Testing Substitutions in a Minibinder for a Crp/Fnr Family Transcriptional Regulator

The target is a Crp/Fnr family transcriptional regulator from Desulfovibrionales.

Target sequence: MTDTWKSIPIFDGLSDEELSHVREIFTEVAVRAGTHIISEGEEGDEMFILIDGKVKISKAMLIKGMSLPLSEVKNPRKVLANLDGTTFPVFGEIALIDNDQRSATVTVVEDSDFLITNRDIFFNLIQKHPVTGSKLLLKIGKRLSATVRRNNGELVKLTTALALALSRSS
Starting binder sequence: SKQEEEDKEQLEILKALLQGFINLRQSIENDGFPEDPVIVEQLESIDDMKEIILSEIRDNGLASDEKVEELAKIAFN

Structure prediction before any mutation:
């Protein structure tokens, strides 16, 4: 476990002392297969790091403009990704900064181990160890910045162009 | 005919938009790891837009069924 902490990308650049601060705020938890650690539409205050095991990320199917017989398909779900612990995927880091509804369901596929923290514990870290907290916040901020700058800008541009193209055909 | 020219132009516009969504999806995947539920929601929205484009092409007869299937394989490969 000690070597695992240094391998986790969100902790990159932390000294051994700073890693000891981080160990104080994360709890290692074993979770059985079939558990939804994050459920779409619920508010959450927890962040998870998968350190061993497998998860799938899914979202309820909402097919706008198409008809599906709901009586034939109960709770249809689209699987968006399958991830395992070899890369230490992080889930729910936005919940440490802001109150937001969960945007997808994360389901444990095989018995897995996670590191878990929450908003209040994270903010206490910032108060007690501001250098460590600042480094983690910067990592989270850089990830959010990439989402805002590249992804949303291009997505809005393409979606707007598609809407215009579709309106021409009517 | 004028309708054939308009259909051809519309097909090229929709193909270009489809390629744009394909490229954006690849860019998001290349940004690396770890994935966040917000990021996967973006991926789902992109996939939904790709399906809307393919349905538009098929439903308006802008390309043959074989061509639409080819485009779908490219979009979801």
């Amino acid at each position: 476990m000690t070597d695992t902490w240094k391998s986790i990308p969100i902790f990159d650049g932390l000294s051994d002392e700073e890693l000891s601060h981080v160990r104080e705020i994360f709890t290692e938890v074993a979770v059985r297969a079939g558990t939804h650690i994050i459920s779409e539409g619920e508010e959450g205050d927890e962040m998870f790091i998968l350190i061993d095991g497998k998860v799938k990320i899914s979202k309820a199917m909402l097919i706008k403009g198409m008809s599906l017989p709901l009586s034939e398909v109960k709770n249809p779900r689209k699987v968006l990704a399958n991830l395992d612990g070899t890369t230490f995927p992080v889930f729910g880091e936005i919940a440490l900064i802001d109150n937001d509804q969960r945007s997808a369901t994360v389901t444990v596929v095989e018995d897995s181990d996670f590191l878990i923290t929450n908003r209040d514990i994270f903010f206490n870290l910032i108060q007690k160890h501001p250098v460590t907290g600042s480094k983690l916040l910067l990592k989270i901020g850089k990830r959010l910045s990439a989402t805002v700058r590249r992804n949303n800008g291009e997505l809005v541009k393409l979606t707007t162009a598609l809407a215009l193209a579709l309106s021409r055909s009517s | 005919s004028k309708q054939e020219e308009e259909d051809k132009e519309q097909l090229e516009i929709l193909k270009a938009l489809l390629q744009g969504f394909i490229n954006l999806r690849q860019s998001i995947e290349n940004d690396g790891f770890p994935e966040d539920p917000v990021i996967v929601e973006q991926l789902e929205s992109i996939d939904d837009m790709k399906e809307i484009i393919l349905s538009e092409i098929r439903d308006n007869g802008l390309a043959s069924d074989e061509k639409v299937e080819e485009l779908a394989k490219i979009a979801f490969n």

Every structure and outcome below is computed by a prediction model, not measured, and real binding may differ.

What does Phe33→Glu do to binding?

Prediction: Nothing notable; binding holds steady, and the running best stays as it is. Position 33 lies in the binder's loop between its two helices, where Phe33 rests against the target's Leu83. Glu33 turns instead to the target's Gly92, Glu93 and Ile94, and its side chain hydrogen-bonds to their backbone. It also sits near the acidic Glu93 and Asp100, so the new hydrogen bonds are probably offset by repulsion between like charges.

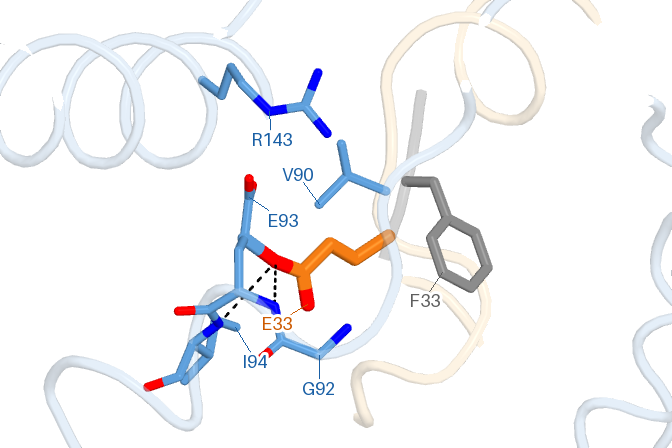
Phe33→Glu, with the old side chain gray, the new one orange and the target's Val90, Gly92, Glu93, Ile94 and Arg143 blue. Throughout, dashed lines are the polar contacts of just the one model drawn; a bond that most other predictions lack is treated as absent in the text.

Would the Phe33→Ile variant bind the target less well than the running best?

Prediction: No, about as well, so Phe33 remains. Ile33 gives up Leu83 and makes only light contact with the target's Val90, Glu93, Arg143 and Leu144. Nearby, the backbone of the binder's Gly32 gains a hydrogen bond to Arg143, and that of Glu35 gains one to Ser103. These may make up for the smaller side chain's weak grip.

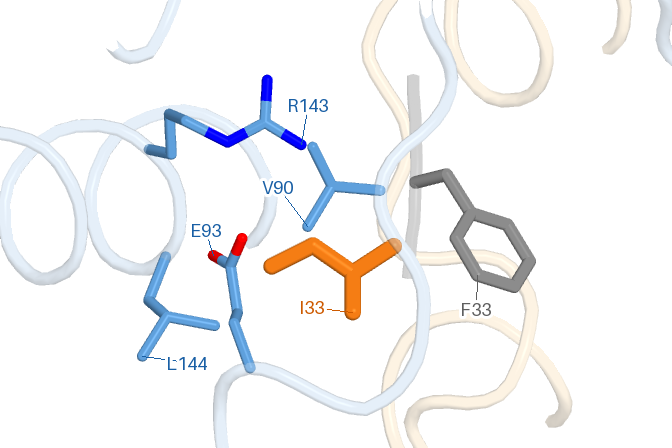
Phe33→Ile, shown with the target's Val90, Glu93, Arg143 and Leu144.

If we introduced Gln10→Met, should we expect the binder to improve?

Prediction: Yes, a large improvement is expected, and Met10 is carried forward. Position 10 is in helix 1, where the side chain of Gln10 hydrogen-bonds to the backbone of the target's Ala165. Met10 trades that bond for nonpolar contact with Ala165 and contact with Ser169. A flexible, greasy side chain plausibly suits the alanine better than a polar one. Elsewhere, the binder's Ser27 now hydrogen-bonds to Arg150, and Glu29 reaches Ala81 and the backbone of Asn82, while Glu56 loses its hydrogen bond to Ser169.

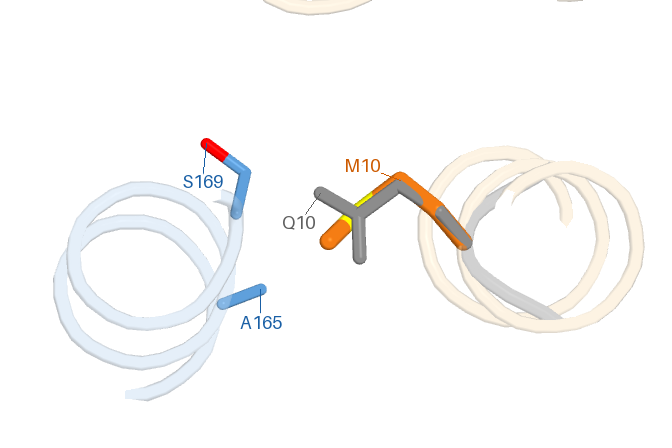
Gln10→Met, shown with the target's Ala165 and Ser169.

Would you kindly tell me whether the Glu35→Gln variant is a gain or a loss for binding, in your view?

Prediction: Seemingly a loss, so Glu35 stays. This loop residue lies against the target's Ile38 and Val106, and its side chain hydrogen-bonds to the backbone of Gly92 and Ser103. Gln35 keeps much of this, adds contact with Phe91, and is free of the like charge near Glu93 and Asp100. The contacts at this position therefore don't account for the loss. One possible contributor is the binder's Glu29, which no longer hydrogen-bonds to the backbone of Asn82.

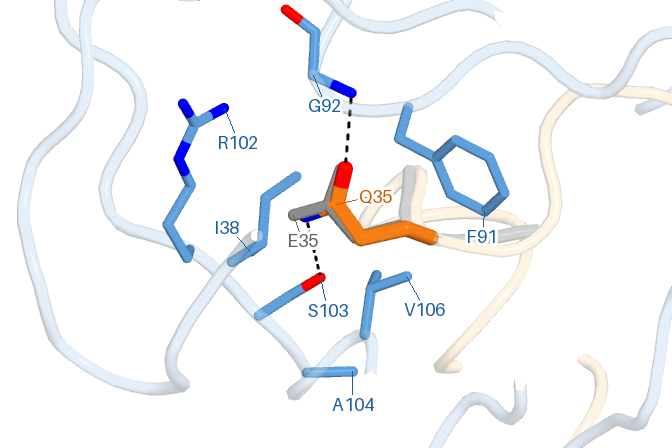
Glu35→Gln, shown with the target's Ile38, Phe91, Gly92, Arg102, Ser103, Ala104 and Val106.

Does Pro37→Ile leave binding unchanged?

Prediction: No, binding goes down, and by a large margin; Pro37 is retained. Pro37 opens helix 2 and touches the target's Ile94 and Ser103. With Ile37 the model no longer settles on a reliable placement, so there are no new contacts to compare. Proline is unusually rigid, and losing that stiffness where the loop meets the helix may matter.

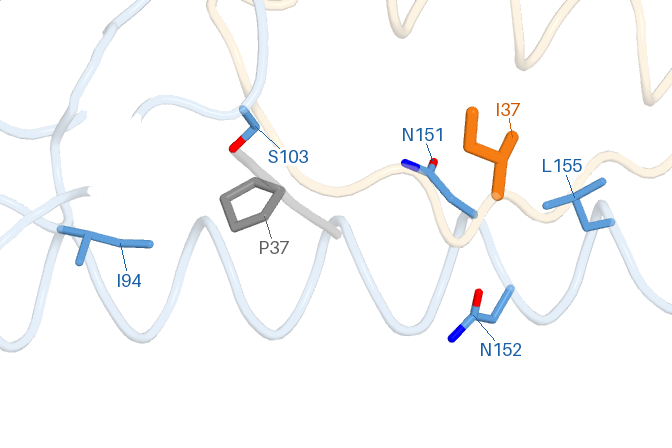
Pro37→Ile, laid onto the earlier design's pose, with the target's Ile94, Ser103, Asn151, Asn152 and Leu155.

Can you tell me whether Ile52→Tyr improves or worsens binding to the target?

Prediction: It worsens it, by a wide margin, and Ile52 stays in place. Ile52 is in helix 2 and has only glancing contact with the target's Leu162 and Leu166. The Tyr52 variant has no dependable predicted pose. Tyrosine is larger and carries a polar hydroxyl, which may be hard to fit here, but so little contact is at stake that the interface itself doesn't explain the size of the drop.

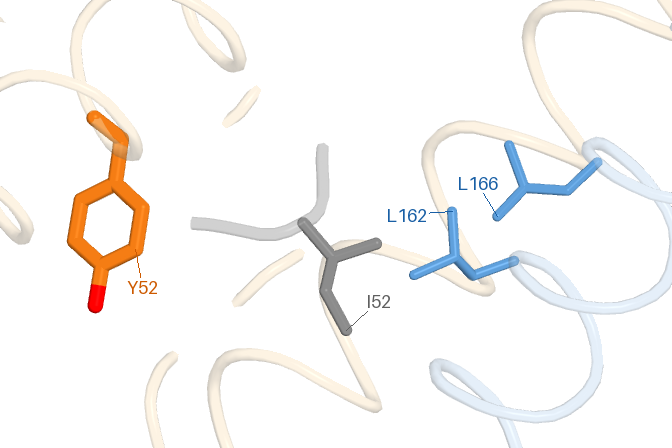
Ile52→Tyr, laid onto the earlier design's pose, with the target's Leu162 and Leu166.

What does Pro34→Ser do to binding?

Prediction: It weakens binding greatly, so Pro34 remains. In the running best, this loop proline nestles among the target's Ile57, Leu83, Pro89 and Phe91. Ser34 keeps only Ile57. A small, polar side chain is likely a poor replacement in such a nonpolar pocket. The neighborhood suffers as well: Glu29 loses its hydrogen bond to the backbone of Asn82, and Phe33 loses Ile140.

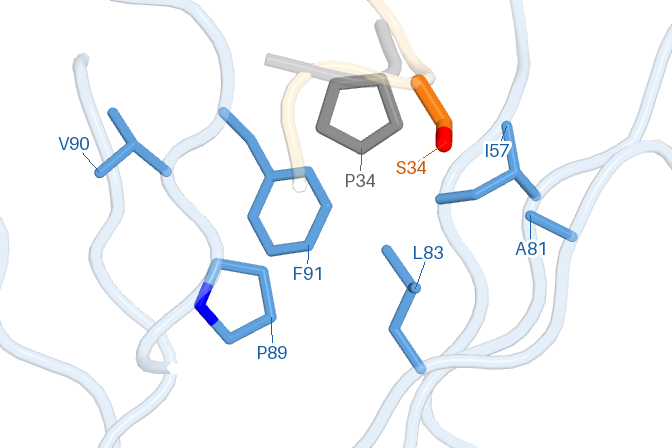
Pro34→Ser, shown with the target's Ile57, Ala81, Leu83, Pro89, Val90 and Phe91.

Would the variant combining Met10→Gln, Asp36→Gly and Glu44→Met bind the target less well than the running best?

Prediction: Yes, far less well, and none of the three is kept. Before the change, Met10 in helix 1 covers Ala165 and Ser169, Asp36 in the loop lies against Glu93 and Leu144, and Glu44 in helix 2 touches Lys59 and Leu80. The variant has no trustworthy pose, so its contacts can't be compared. The return to Gln10 fits the earlier gain from Met10, but the shares of the other two substitutions can't be separated.

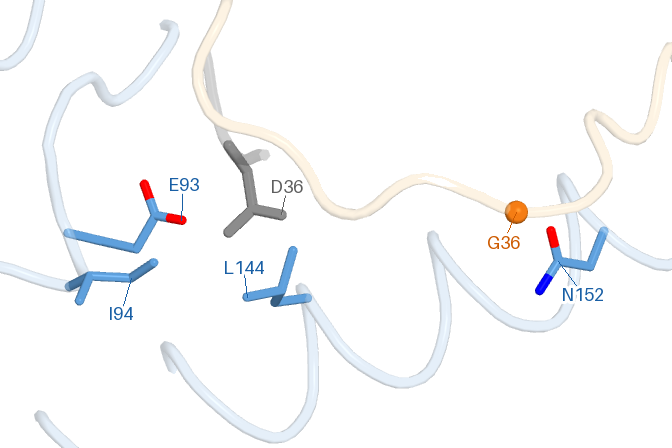
Asp36→Gly, laid onto the earlier design's pose, with the target's Glu93, Ile94, Leu144 and Asn152.

If we introduced Glu29→Ile, should we expect the binder to improve?

Prediction: No, expect a steep decline; Glu29 stays. Near the end of helix 1, Glu29 touches the target's Ala81 while its side chain hydrogen-bonds to the backbone of Asn82. Ile29 keeps Ala81 and adds Leu83, but an all-carbon side chain can't make that hydrogen bond, which is a likely part of the cost. The backbone pairing between the binder's Gly32 and the target's Val90 also disappears, even though Glu35 gains a salt bridge with Arg102.

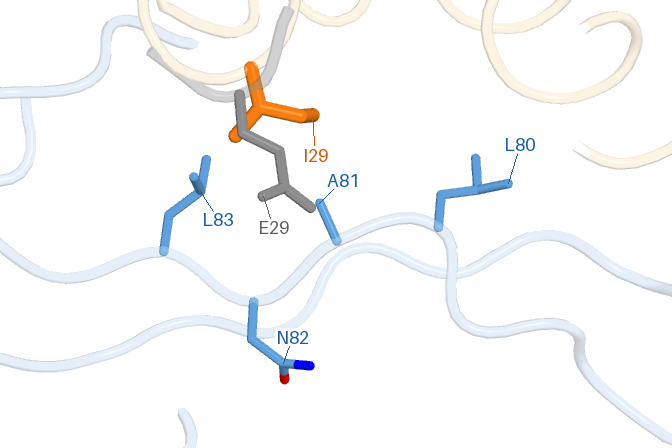
Glu29→Ile, shown with the target's Leu80, Ala81, Asn82 and Leu83.

Would you kindly tell me whether the Glu35→Leu variant is a gain or a loss for binding, in your view?

Prediction: Seemingly a loss, and a large one, so Glu35 is kept. Glu35 combines contact with Ile38 and Val106 with side-chain hydrogen bonds to the backbone of Gly92 and Ser103. Leucine could supply only the first kind of contact, which probably explains some of the drop. The model finds no firm pose for this variant, so that remains a guess.

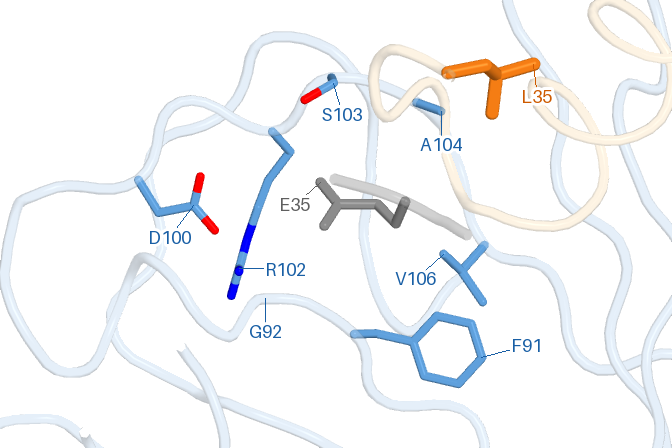
Glu35→Leu, laid onto the earlier design's pose, with the target's Phe91, Gly92, Asp100, Arg102, Ser103, Ala104 and Val106.

Does Phe21→Leu leave binding unchanged?

Prediction: No, binding goes up, and Leu21 joins Met10 in the running best. In helix 1, Phe21 lies against the target's Leu158 and Thr159; Leu21 keeps Leu158 and releases Thr159. The binder's Leu24 also loses Leu158. In return, Glu29 reaches Leu83, Glu35 reaches Phe91 and Ile39 reaches Leu144. Perhaps the smaller side chain lets the rest of the binder sit closer, though the contacts at position 21 alone don't show why.

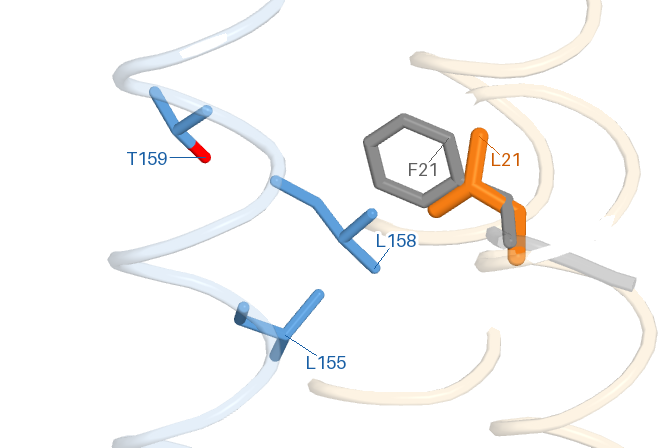
Phe21→Leu, shown with the target's Leu155, Leu158 and Thr159.

Can you tell me whether Leu24→Met, Glu29→Tyr and Pro34→Met together improve or worsen binding to the target?

Prediction: They worsen it sharply, and all three are dropped. Leu24 normally meets Asn151, Glu154 and Leu155; Glu29 meets Ala81 and Leu83 and hydrogen-bonds to the backbone of Asn82; Pro34 sits among Ile57, Leu83, Pro89 and Phe91. No reliable pose emerges for the variant. Positions 29 and 34 each responded badly to a single change earlier, so disturbing both may well be costly, but this result doesn't assign the blame.

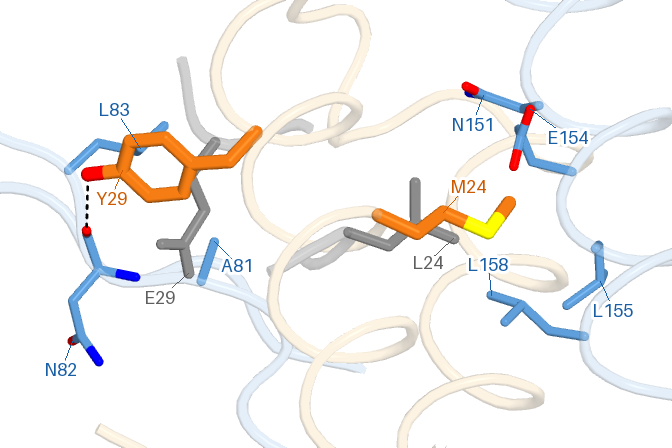
Glu29→Tyr and Leu24→Met, shown with the target's Ala81, Asn82, Leu83, Asn151, Glu154, Leu155 and Leu158.

What does Glu35→Asp do to binding?

Prediction: It weakens binding greatly, and Glu35 stays once more. Asp35 has the same charge on a shorter side chain. It still touches Phe91 and hydrogen-bonds to the backbone of Gly92, but it loses Ile38, Val106 and its side-chain bond to the backbone of Ser103. Reach, and not charge alone, therefore seems to matter. Glu29 again loses its hydrogen bond to the backbone of Asn82.

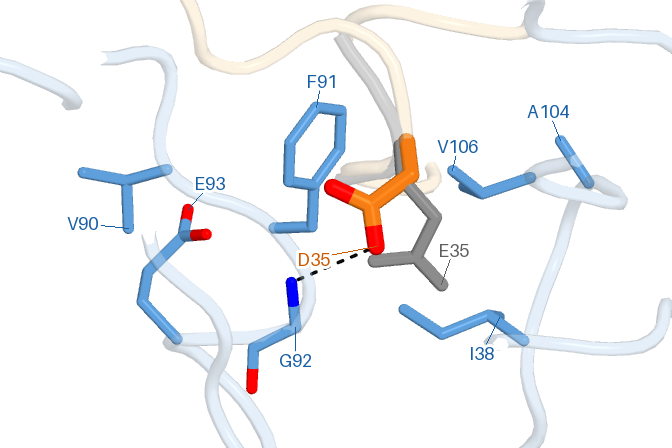
Glu35→Asp, shown with the target's Ile38, Val90, Phe91, Gly92, Glu93, Ala104 and Val106.

Would the Asn30→Asp variant bind the target less well than the running best?

Prediction: Yes, far less well, so Asn30 remains. At the end of helix 1, Asn30 only grazes the target's Thr87, and Asp30 has no lasting contact at all. That small difference doesn't explain a large loss. The added negative charge may disturb the neighboring residues: Glu29 loses its bond to the backbone of Asn82 and Gly32 its backbone pairing with Val90, although the backbones of Asp31 and Gly32 gain hydrogen bonds to Arg143.

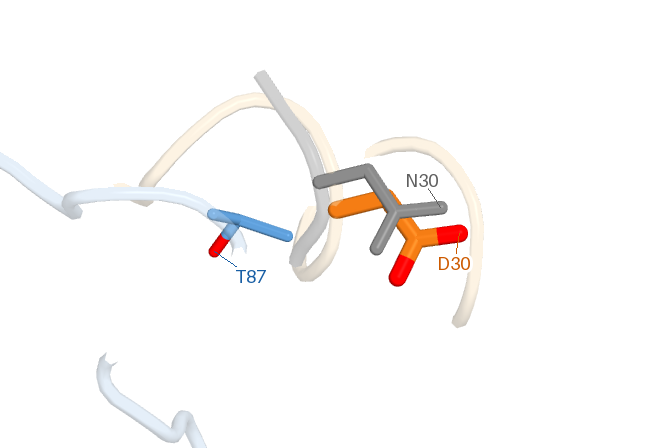
Asn30→Asp, shown with the target's Thr87.

If we introduced Ile13→Val, Leu24→Met and Asn77→Asp together, should we expect the binder to improve?

Prediction: No, expect a decline; the running best is unchanged. Ile13 and Leu24 are in helix 1, and Asn77 is at the binder's end. Met24 keeps Leu24's contacts with Asn151, Glu154 and Leu155. Val13 loses a slight touch on Arg168, and Asp77 a slight touch on Asn82. Meanwhile, Asp48 gains a salt bridge with Lys78. The contacts don't explain the decline, and no single substitution can be blamed.

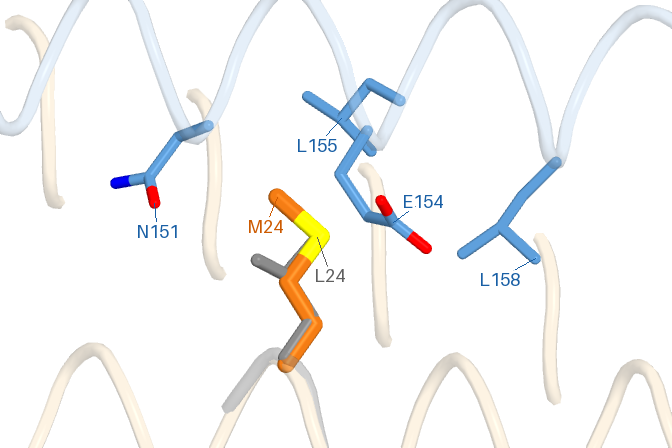
Leu24→Met, shown with the target's Asn151, Glu154, Leu155 and Leu158.

Would you kindly tell me whether the variant with Leu21→Phe, Asp36→Asn and Asp47→Asn is a gain or a loss for binding, in your view?

Prediction: Seemingly a gain, and all three are carried forward. Phe21 regains Thr159 while keeping Leu158. In the loop, Asp36 places a like charge beside Glu93; Asn36 hydrogen-bonds to Glu93 instead and still touches Leu144. In helix 2, Asn47 gives up Asp47's salt bridge with Lys78 but stays in contact with it, and its side chain hydrogen-bonds to the backbone of Val79. Relief of repulsion at position 36 is a plausible contributor, but the three effects can't be separated.

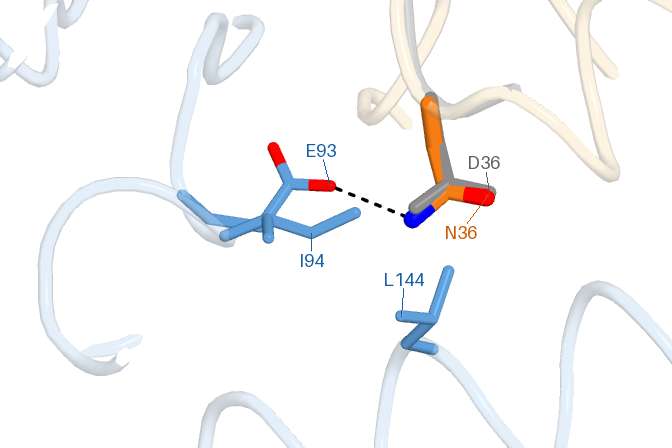
Asp36→Asn, shown with the target's Glu93, Ile94 and Leu144.

This last variant is the overall best, and is predicted to be far better than the start. It differs from the starting design by Gln10→Met, Asp36→Asn and Asp47→Asn, with phenylalanine back at position 21.

Final binder sequence: SKQEEEDKEMLEILKALLQGFINLRQSIENDGFPENPVIVEQLESINDMKEIILSEIRDNGLASDEKVEELAKIAFN

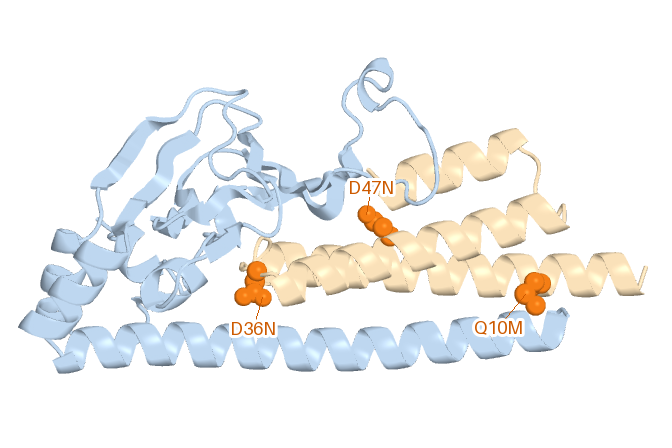
The whole final complex, target pale blue and binder pale orange, with the side chains that differ from the start as orange spheres.

What does this target want from a binder? The predictions favor a nonpolar face on helix 1, with methionine at position 10 near Ser169, and Leu17, residue 21 and Leu24 along Ala161, Leu162, Leu158 and Leu155. Position 21 accepts leucine or phenylalanine, though phenylalanine's return came alongside other changes. From helix 2, Met49 and Ile53 add to this nonpolar contact at Leu162, while Gln42 offers hydrogen bonds to Asn151, Asn152 and the backbone of Val148. These helix 2 contacts were not tested by substitution.

The stretch from Glu29 to Pro37 is the most sensitive. Position 29 favors a side chain that can hydrogen-bond to the backbone of Asn82, position 34 a compact nonpolar proline, and position 35 a glutamate long enough to reach both Gly92 and Ser103. Pro37 is also best left alone. Position 33 is more forgiving, at least in the starting design.

Near the target's Glu93, a neutral hydrogen-bonding side chain such as Asn36 looks preferable to an acid, though that evidence comes from a combined change. The predictions advise against shortening or neutralizing Glu35, putting serine at position 34, adding negative charge at position 30, or placing tyrosine at position 52. Methionine at position 24 appears only in losing combinations, so its own effect remains open.